Q: What is the target, and where does the antibody sit?

A: It is a heavy-metal-associated domain-containing protein from a Deltaproteobacteria bacterium. The antibody Fv covers a patch of helices and adjoining loops. All structures and binding outcomes here come from computation, not measurement.

Q: These are the sequences, numbered sequentially along each chain.

Target: MSAVVNLTVEGMTCGGCASSVRRVLAEDEAVLEVLEVNVAERRASLRVDEARLDRARLAQRVEDAGFSVPE

Starting antibody: VH: EVQLQQSGVELVRAGSSVKMSCKASGYIVTEYYMNWVKQRPGQGLEWIGYNDMDDGEATYNEKFKGKTTLTVDKSSNTAYMQLRSLTSEDSAVYFCARQPHNKPFPRFNYWGQGTTLTVSS VL: DIQMTQIPSSLSASLGDRVSISCRASQDISKKLNWYQQKPDGTIKLLIYFANRVRSGVPSRFSGSGSGTDYSLTISNLEQEDIATYFCQQTNSLPFTFGGGTKLEIK

Computed backbone of the complex, before any changes:
């Protein structure tokens, strides 16, 4: 029931941005592990519980921290 | 859960001062600005200013600089707005609103419920 | 200060209609334009940021467009819950400024 999900994250312009994105995603009930937050490639990679996964909720967490997740 | 809980309704006399609060919870408060916005009945919205919730520094709309004082109590994650020398022009609903520090997409992504201030003569 | 001119000030439409609200800035704001919804109970929420970025959880019938000085909010397939007042806001420069609002009614 686990899978790897990638999110595109725009607006990561500082060294602390990856930490903020990692933290808000790790708080989600579906996220088992934050595998990587790559600022240069604008990507967050997650291992998730597919049964609890809600991509819109994940996007909202990232957006609420001040970034953008394009569709 | 992100919450911005504002203090209750205020009925005050002209000439006095009032201090209202906005308590933040459910997130890392020091990564955000706290903005204040005024809405008179049937009117639009006016930005008053903000505090950086990390260090408490205030930035004001010049229009409000002599009227308002914006402060932060970091230990309780609460922002305060004091309005002085109250007149009927100050009767309004006042909102607090959270803004992420991250600058490429500035926006107020969560708002408090508003505090209604009525100034009586 | 950047003046934000919002048109119309009020709007009456039918369920299922498509409506557009215009917001013009007195100078270029480089798409730093947000749209907010204020429900009749006074609660305010962010709908759209950076001109056309629809916030997650906002229904897809809401869209934004524009650049430079001219921006718009479009609501397609109007629903009863869309009864609200809508405000644009520029965040290009301080002081942040809002449009005068558009009160939407469903007839």
């Amino acid at each position: 029931m686990s899978a790897v999900v990638n999110l595109t994250v725009e607006g990561m312009t500082c060294g602390g941005c990856a930490s903020s994105v990692r933290r808000v995603l790790a708080e989600d009930e579906a996220v088992l592990e934050v595998l990587e937050v790559n600022v240069a490639e604008r990507r967050a990679s997650l291992r998730v519980d597919e049964a609890r996964l809600d991509r819109a909720r994940l996007a909202q967490r990232v957006e609420d921290a001040g970034f953008s997740v394009p569709e | 859960e992100v919450q911005l809980q504002q203090s209750g309704v205020e009925l005050v006399r002209a000439g006095s001062s009032v201090k209202m609060s906005c308590k933040a919870s459910g997130y890392i408060v020091t990564e955000y600005y706290m903005n204040w916005v005024k809405q008179r009945p049937g009117q639009g919205l006016e930005w008053i200013g903000y505090n950086d919730m990390d260090d408490g520094e205030a930035t004001y709309n010049e229009k409000f600089k002599g009227k308002t004082t914006l402060t932060v109590d970091k230990s309780s994650n609460t922002a305060y707005m004091q309005l002085r020398s109250l007149t009927s022009e100050d009767s309004a609903v006042y909102f607090c609103a959270r803004q992420p520090h991250n600058k490429p997409f500035p926006r107020f992504n969560y708002w408090g419920q508003g505090t209604t201030l009525t100034v009586s003569s | 200060d950047i003046q934000m001119t919002q048109i119309p000030s009020s709007l009456s439409a039918s369920l299922g209609d498509r409506v557009s609200i215009s917001c013009r800035a007195s100078q270029d704001i480089s798409k730093k334009l947000n749209w907010y919804q204020q429900k009749p109970d006074g609660t305010i929420k962010l709908l759209i940021y950076f001109a056309n970025r629809v916030r997650s959880g906002v229904p897809s019938r809401f869209s934004g467009s524009g650049s430079g000085t001219d921006y718009s909010l479009t609501i397609s397939n109007l629903e009863q819950e869309d009864i609200a007042t809508y405000f644009c806001q520029q965040t290009n420069s301080l002081p942040f400024t809002f449009g005068g609002g558009t009160k939407l009614e469903i007839k």

Step one is heavy-chain K103Y. What happens?

A: It is predicted to bind more weakly than the parent, the best design so far. K103, in CDR-H3, has no steady target contact, yet the tyrosine variant cannot be placed reliably. The contacts don't explain this.

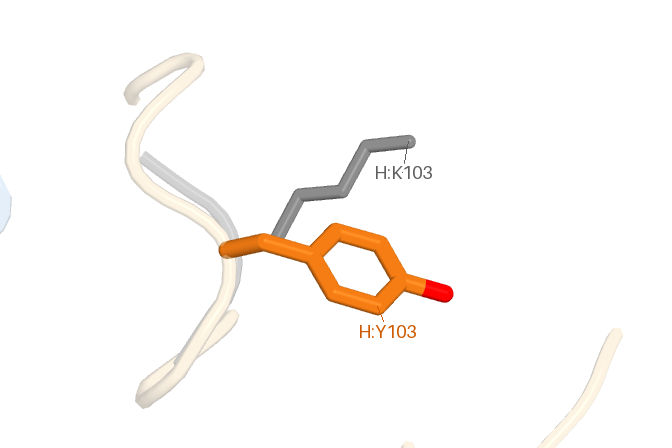
Heavy-chain K103Y, with the old side chain gray and the new one orange; target residues, blue in these close-ups, are too distant to appear here. Here and below, any dashes link polar atoms that lie close in one sampled model; the text counts only contacts that most of the models share.

Q: What about light-chain V54L+S56R, in CDR-L2?

A: The pair is inferior by the score. V54 only grazes target E63, while S56 rests against target Q60 and hydrogen-bonds to E63 through both backbone and side chain. The variant's placement is uncertain, and neither change can be singled out.

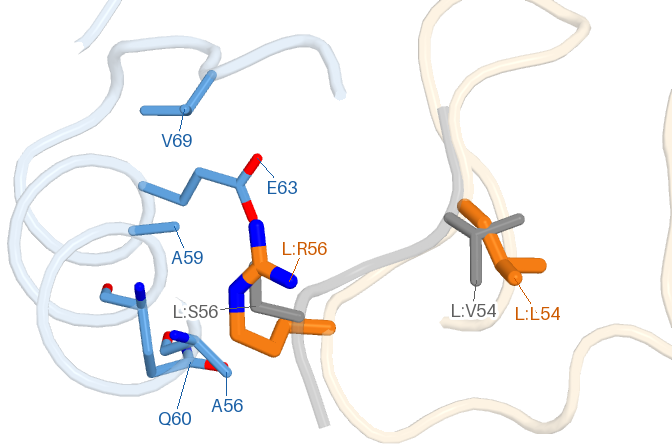
Light-chain V54L+S56R near target A56, A59, Q60, E63 and V69.

Q: And heavy-chain P100T?

A: Predicted binding is weaker. This CDR-H3 proline lies against target A65 and G66, and threonine yields no dependable model of the complex. The ring may both fit that small-residue surface and hold the loop's shape.

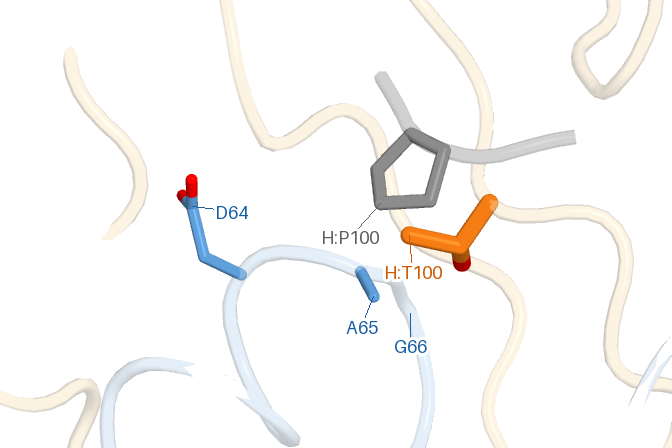
Heavy-chain P100T beside target D64, A65 and G66.

Q: How does light-chain S56N fare?

A: It is about level by the score, so the parent stays. Asparagine gives up serine's hydrogen bonds to target E63, but forms others to Q60 and the A56 backbone while still touching Q60. That looks like an even trade.

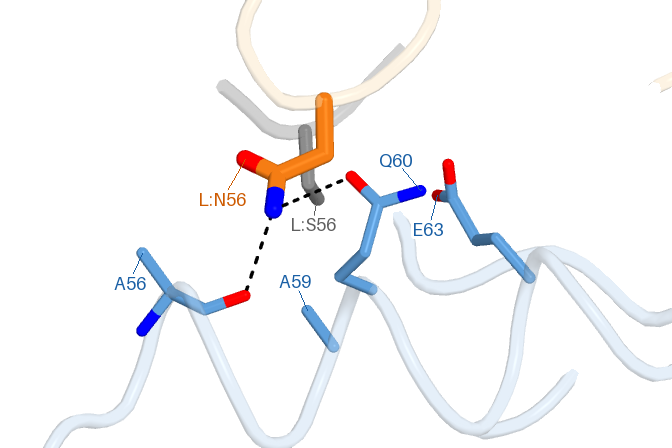
Light-chain S56N with target A56, A59, Q60 and E63.

Q: What does light-chain Y49N do?

A: It is predicted to bind more weakly. This framework tyrosine presses against target E63 and S68 and hydrogen-bonds to both. Asparagine, whose complex is uncertain, is probably too short to do the same.

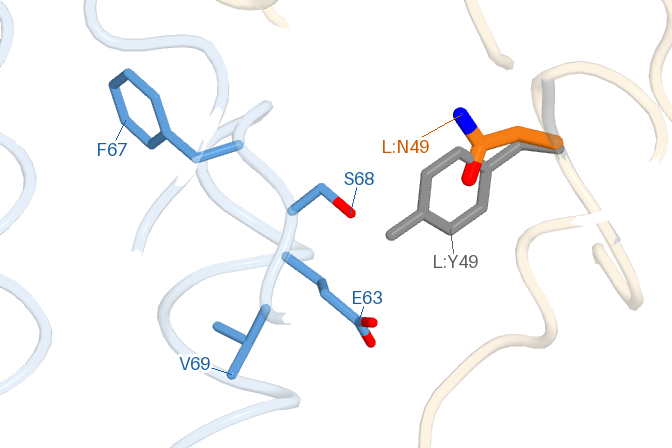
Light-chain Y49N, overlaid on the parent's pose, near target E63, F67, S68 and V69.

Q: And heavy-chain P100A?

A: This is inferior by the score, with no reliable placement. Alanine, like threonine, lacks the ring that meets target A65 and G66, suggesting that a small side chain alone is not enough.

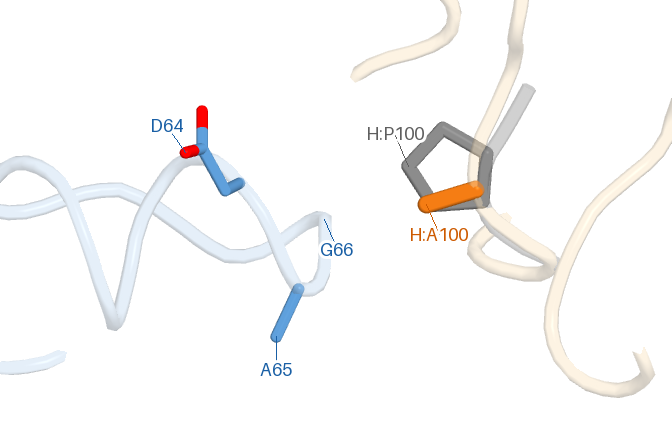
Heavy-chain P100A next to target D64, A65 and G66.

Q: What about light-chain Y49E?

A: The model predicts weaker binding and settles on no clear arrangement. Glutamate would put negative charge near target E63, but neutral asparagine also loses, so the missing phenol ring is the likelier shared cause.

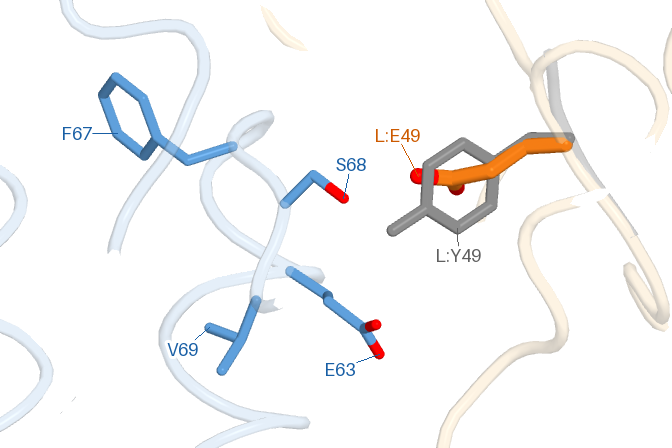
Light-chain Y49E, superimposed on the parent's pose, with target E63, F67, S68 and V69.

Q: Next is heavy-chain I28Y + light-chain S56D.

A: Together they are inferior by the score. I28, in CDR-H1, leans on target R23, and S56 bonds to target E63. Tyrosine might crowd the former and aspartate repel the latter, but the uncertain complex cannot settle either point.

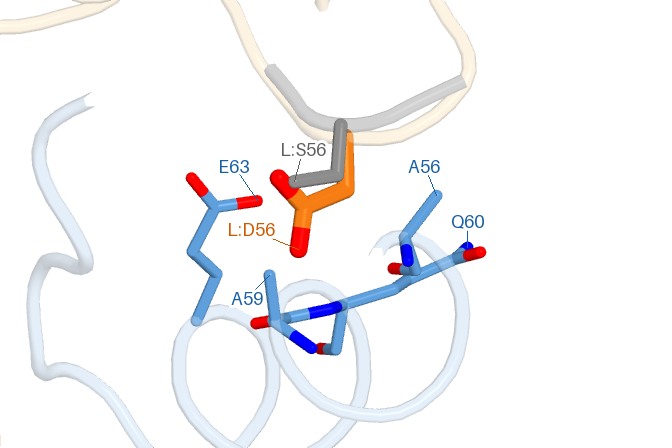
Light-chain S56D, placed on the parent's pose, near target A56, A59, Q60 and E63.

Q: And heavy-chain Y110R + light-chain R55T?

A: This variant is predicted to bind more weakly. Both original residues hold target D64: Y110 through packing and a hydrogen bond, R55 through a salt bridge. No trustworthy placement emerges, so moving the positive charge apparently fails to replace that arrangement.

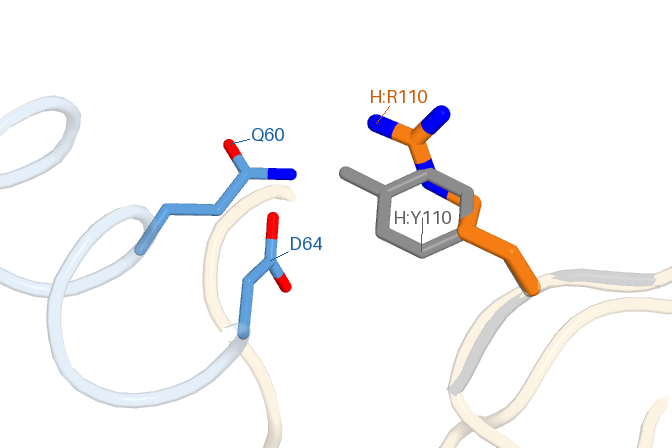
Heavy-chain Y110R, overlaid on the parent's pose, with target Q60 and D64.

Q: How about heavy-chain P100I + light-chain S56R?

A: It is inferior by the score, and its contacts cannot be read reliably. It replaces both the proline against target A65 and G66 and the serine bonded to E63. Given the other proline replacements, P100I could suffice to explain this, though it is not isolated.

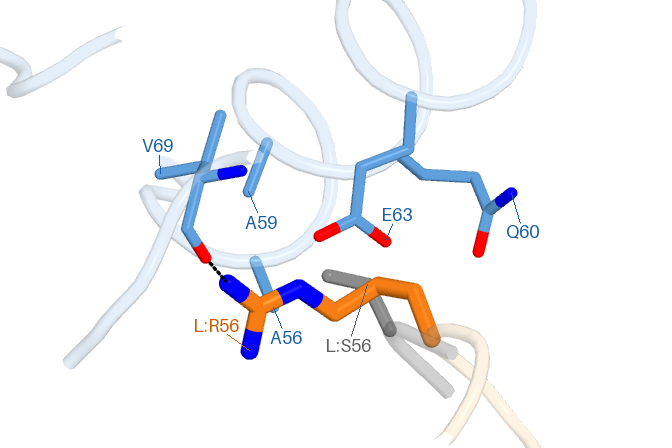
Light-chain S56R among target A56, A59, Q60, E63 and V69.

Q: What comes of light-chain R55Y+S56V?

A: Binding is predicted to be weaker, with the placement in doubt. The changes remove the charge paired with target D64 and the hydroxyl bonded to E63. Less polar side chains plausibly suit this acidic stretch poorly.

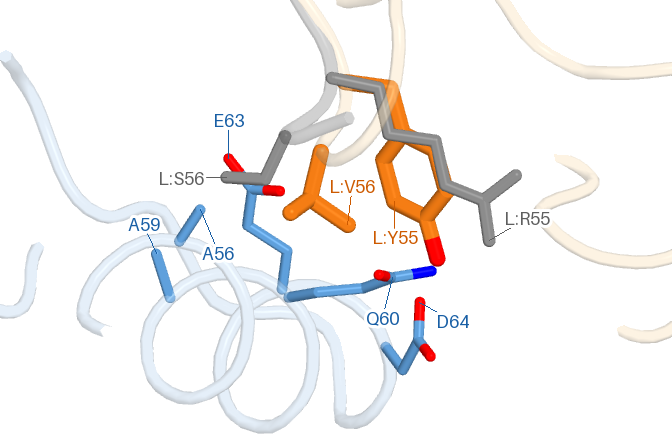
Light-chain R55Y+S56V, set on the parent's pose, near target A56, A59, Q60, E63 and D64.

Q: And heavy-chain V29S + light-chain S56R?

A: This is predicted to bind more tightly and becomes the parent. Heavy-chain position 29, in CDR-H1, has no steady target contact before or after. Light-chain R56 forms a salt bridge with target E63, lies against A59 and E63, and hydrogen-bonds to the V69 backbone. Its length and charge seem suited to that spot.

Elsewhere, heavy-chain E31 gains a hydrogen bond to target S20, while heavy-chain I28 leaves target R23, and heavy-chain Y32 and N109 lose their bonds to the target D64 backbone. Both earlier pairs containing S56R lose, so the credit belongs to this combination.

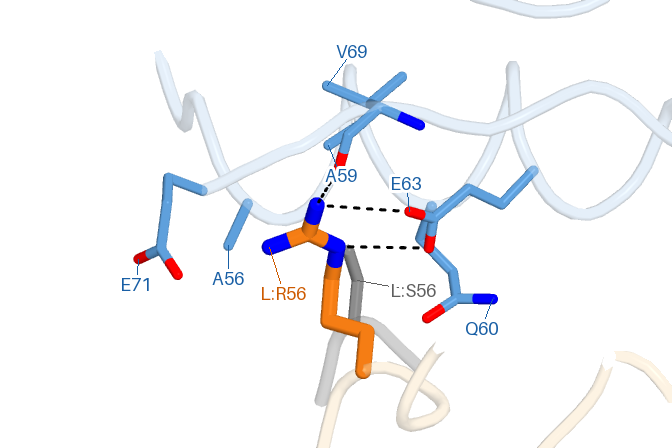
Light-chain S56R with target A56, A59, Q60, E63, V69 and E71.

Q: On that parent, what does heavy-chain K103Y+F108L do?

A: It is inferior by the score. Neither CDR-H3 position touches the target steadily before or after, and heavy-chain Y110 even gains a hydrogen bond to target Q60. The contacts leave the loss unexplained.

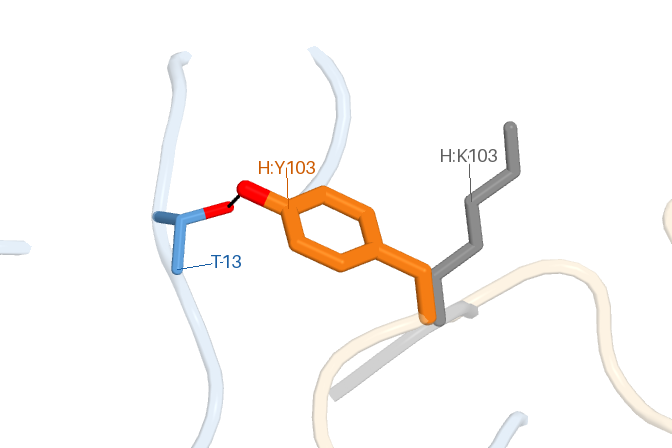
Heavy-chain K103Y near target T13.

Q: What about heavy-chain F105N?

A: It is predicted to bind far more weakly. In the parent, this CDR-H3 ring spreads across target E10, G11, F67 and S68. Small, polar asparagine probably cannot cover that surface, and no convincing complex results.

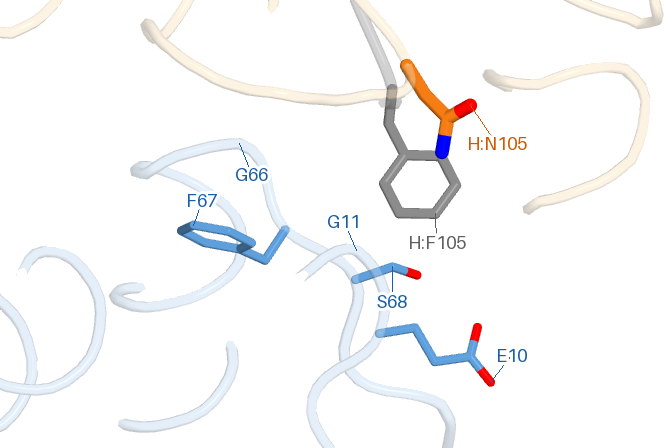
Heavy-chain F105N, overlaid on the parent's pose, with target E10, G11, G66, F67 and S68.

Q: And heavy-chain E31L+K103Y?

A: The pair is far inferior by the score. E31, in CDR-H1, has a salt bridge to target R23 and a hydrogen bond to S20, whereas leucine merely brushes them. Position 103 still makes no steady contact. Heavy-chain N102 gains a bond to the target G66 backbone, but heavy-chain P104 loses touch with target G11.

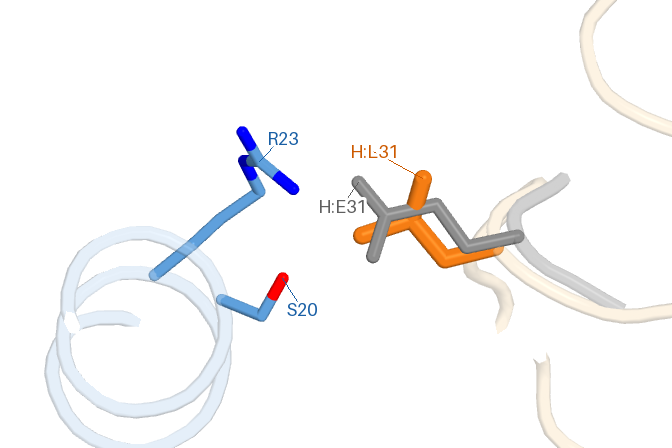
Heavy-chain E31L facing target S20 and R23.

Q: What does heavy-chain K103Y do alone on this parent?

A: It is predicted to bind more weakly, again with no steady contact from either residue to explain why. The drop is smaller than with E31L included, suggesting that losing the glutamate's polar contacts carries its own cost.

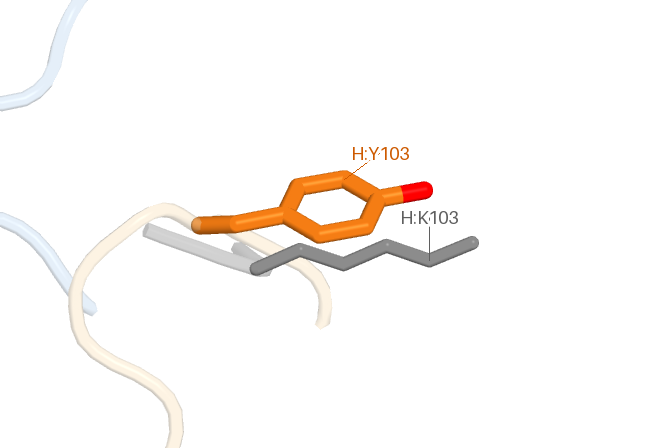
Heavy-chain K103Y, with no target residue near enough to draw.

Q: And heavy-chain P104E?

A: It is predicted to bind far more tightly and becomes the parent. This CDR-H3 proline touches target G11; glutamate keeps that contact and also reaches T13. Heavy-chain N102 gains a hydrogen bond to the target G11 backbone. No salt bridge appears, so longer reach or a freer loop may be the reason.

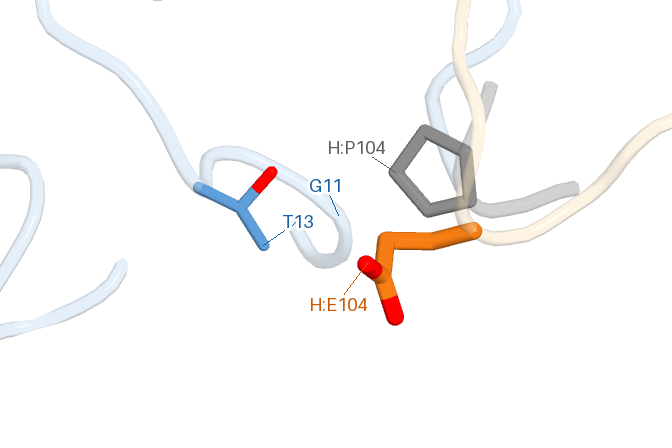
Heavy-chain P104E against target G11 and T13.

Q: Which design is best overall?

A: The one carrying heavy-chain V29S+P104E and light-chain S56R. It is far superior to the start by the score, and its interface is modelled with confidence.

Final antibody: VH: EVQLQQSGVELVRAGSSVKMSCKASGYISTEYYMNWVKQRPGQGLEWIGYNDMDDGEATYNEKFKGKTTLTVDKSSNTAYMQLRSLTSEDSAVYFCARQPHNKEFPRFNYWGQGTTLTVSS VL: DIQMTQIPSSLSASLGDRVSISCRASQDISKKLNWYQQKPDGTIKLLIYFANRVRRGVPSRFSGSGSGTDYSLTISNLEQEDIATYFCQQTNSLPFTFGGGTKLEIK

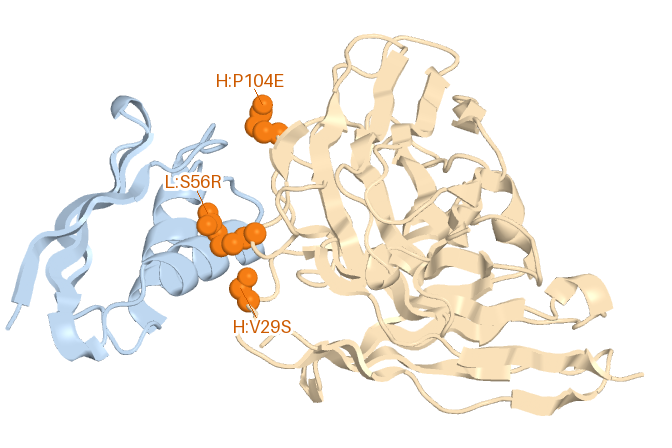
The whole final complex, with the target pale blue, the antibody pale orange and the changed side chains as orange spheres.

Q: What does this target want from a binder?

A: The predictions favor close packing by CDR-H3, with complementary charges around it. In the heavy chain, that means proline at 100 against target A65 and G66, an aromatic ring at 105 over E10, G11, F67 and S68, and glutamate at 104 reaching G11 and T13. Heavy-chain E31 supplies the acid for target R23 and also bonds to S20. Heavy-chain R98, N102 and R107 bond to the target backbone, though no step tests them, and heavy-chain Y110 holds target D64.

In the light chain, the predictions favor tyrosine at 49 against target S68 and, alongside heavy-chain V29S, arginine at 56 for target E63. Light-chain R53, also untested, pairs with target E10.

They disfavor replacing heavy-chain P100, swapping the rings of heavy-chain F105 or light-chain Y49 for smaller polar groups, and removing the charge at heavy-chain 31. Tyrosine at heavy-chain 103 is also disfavored, even without a steady target contact.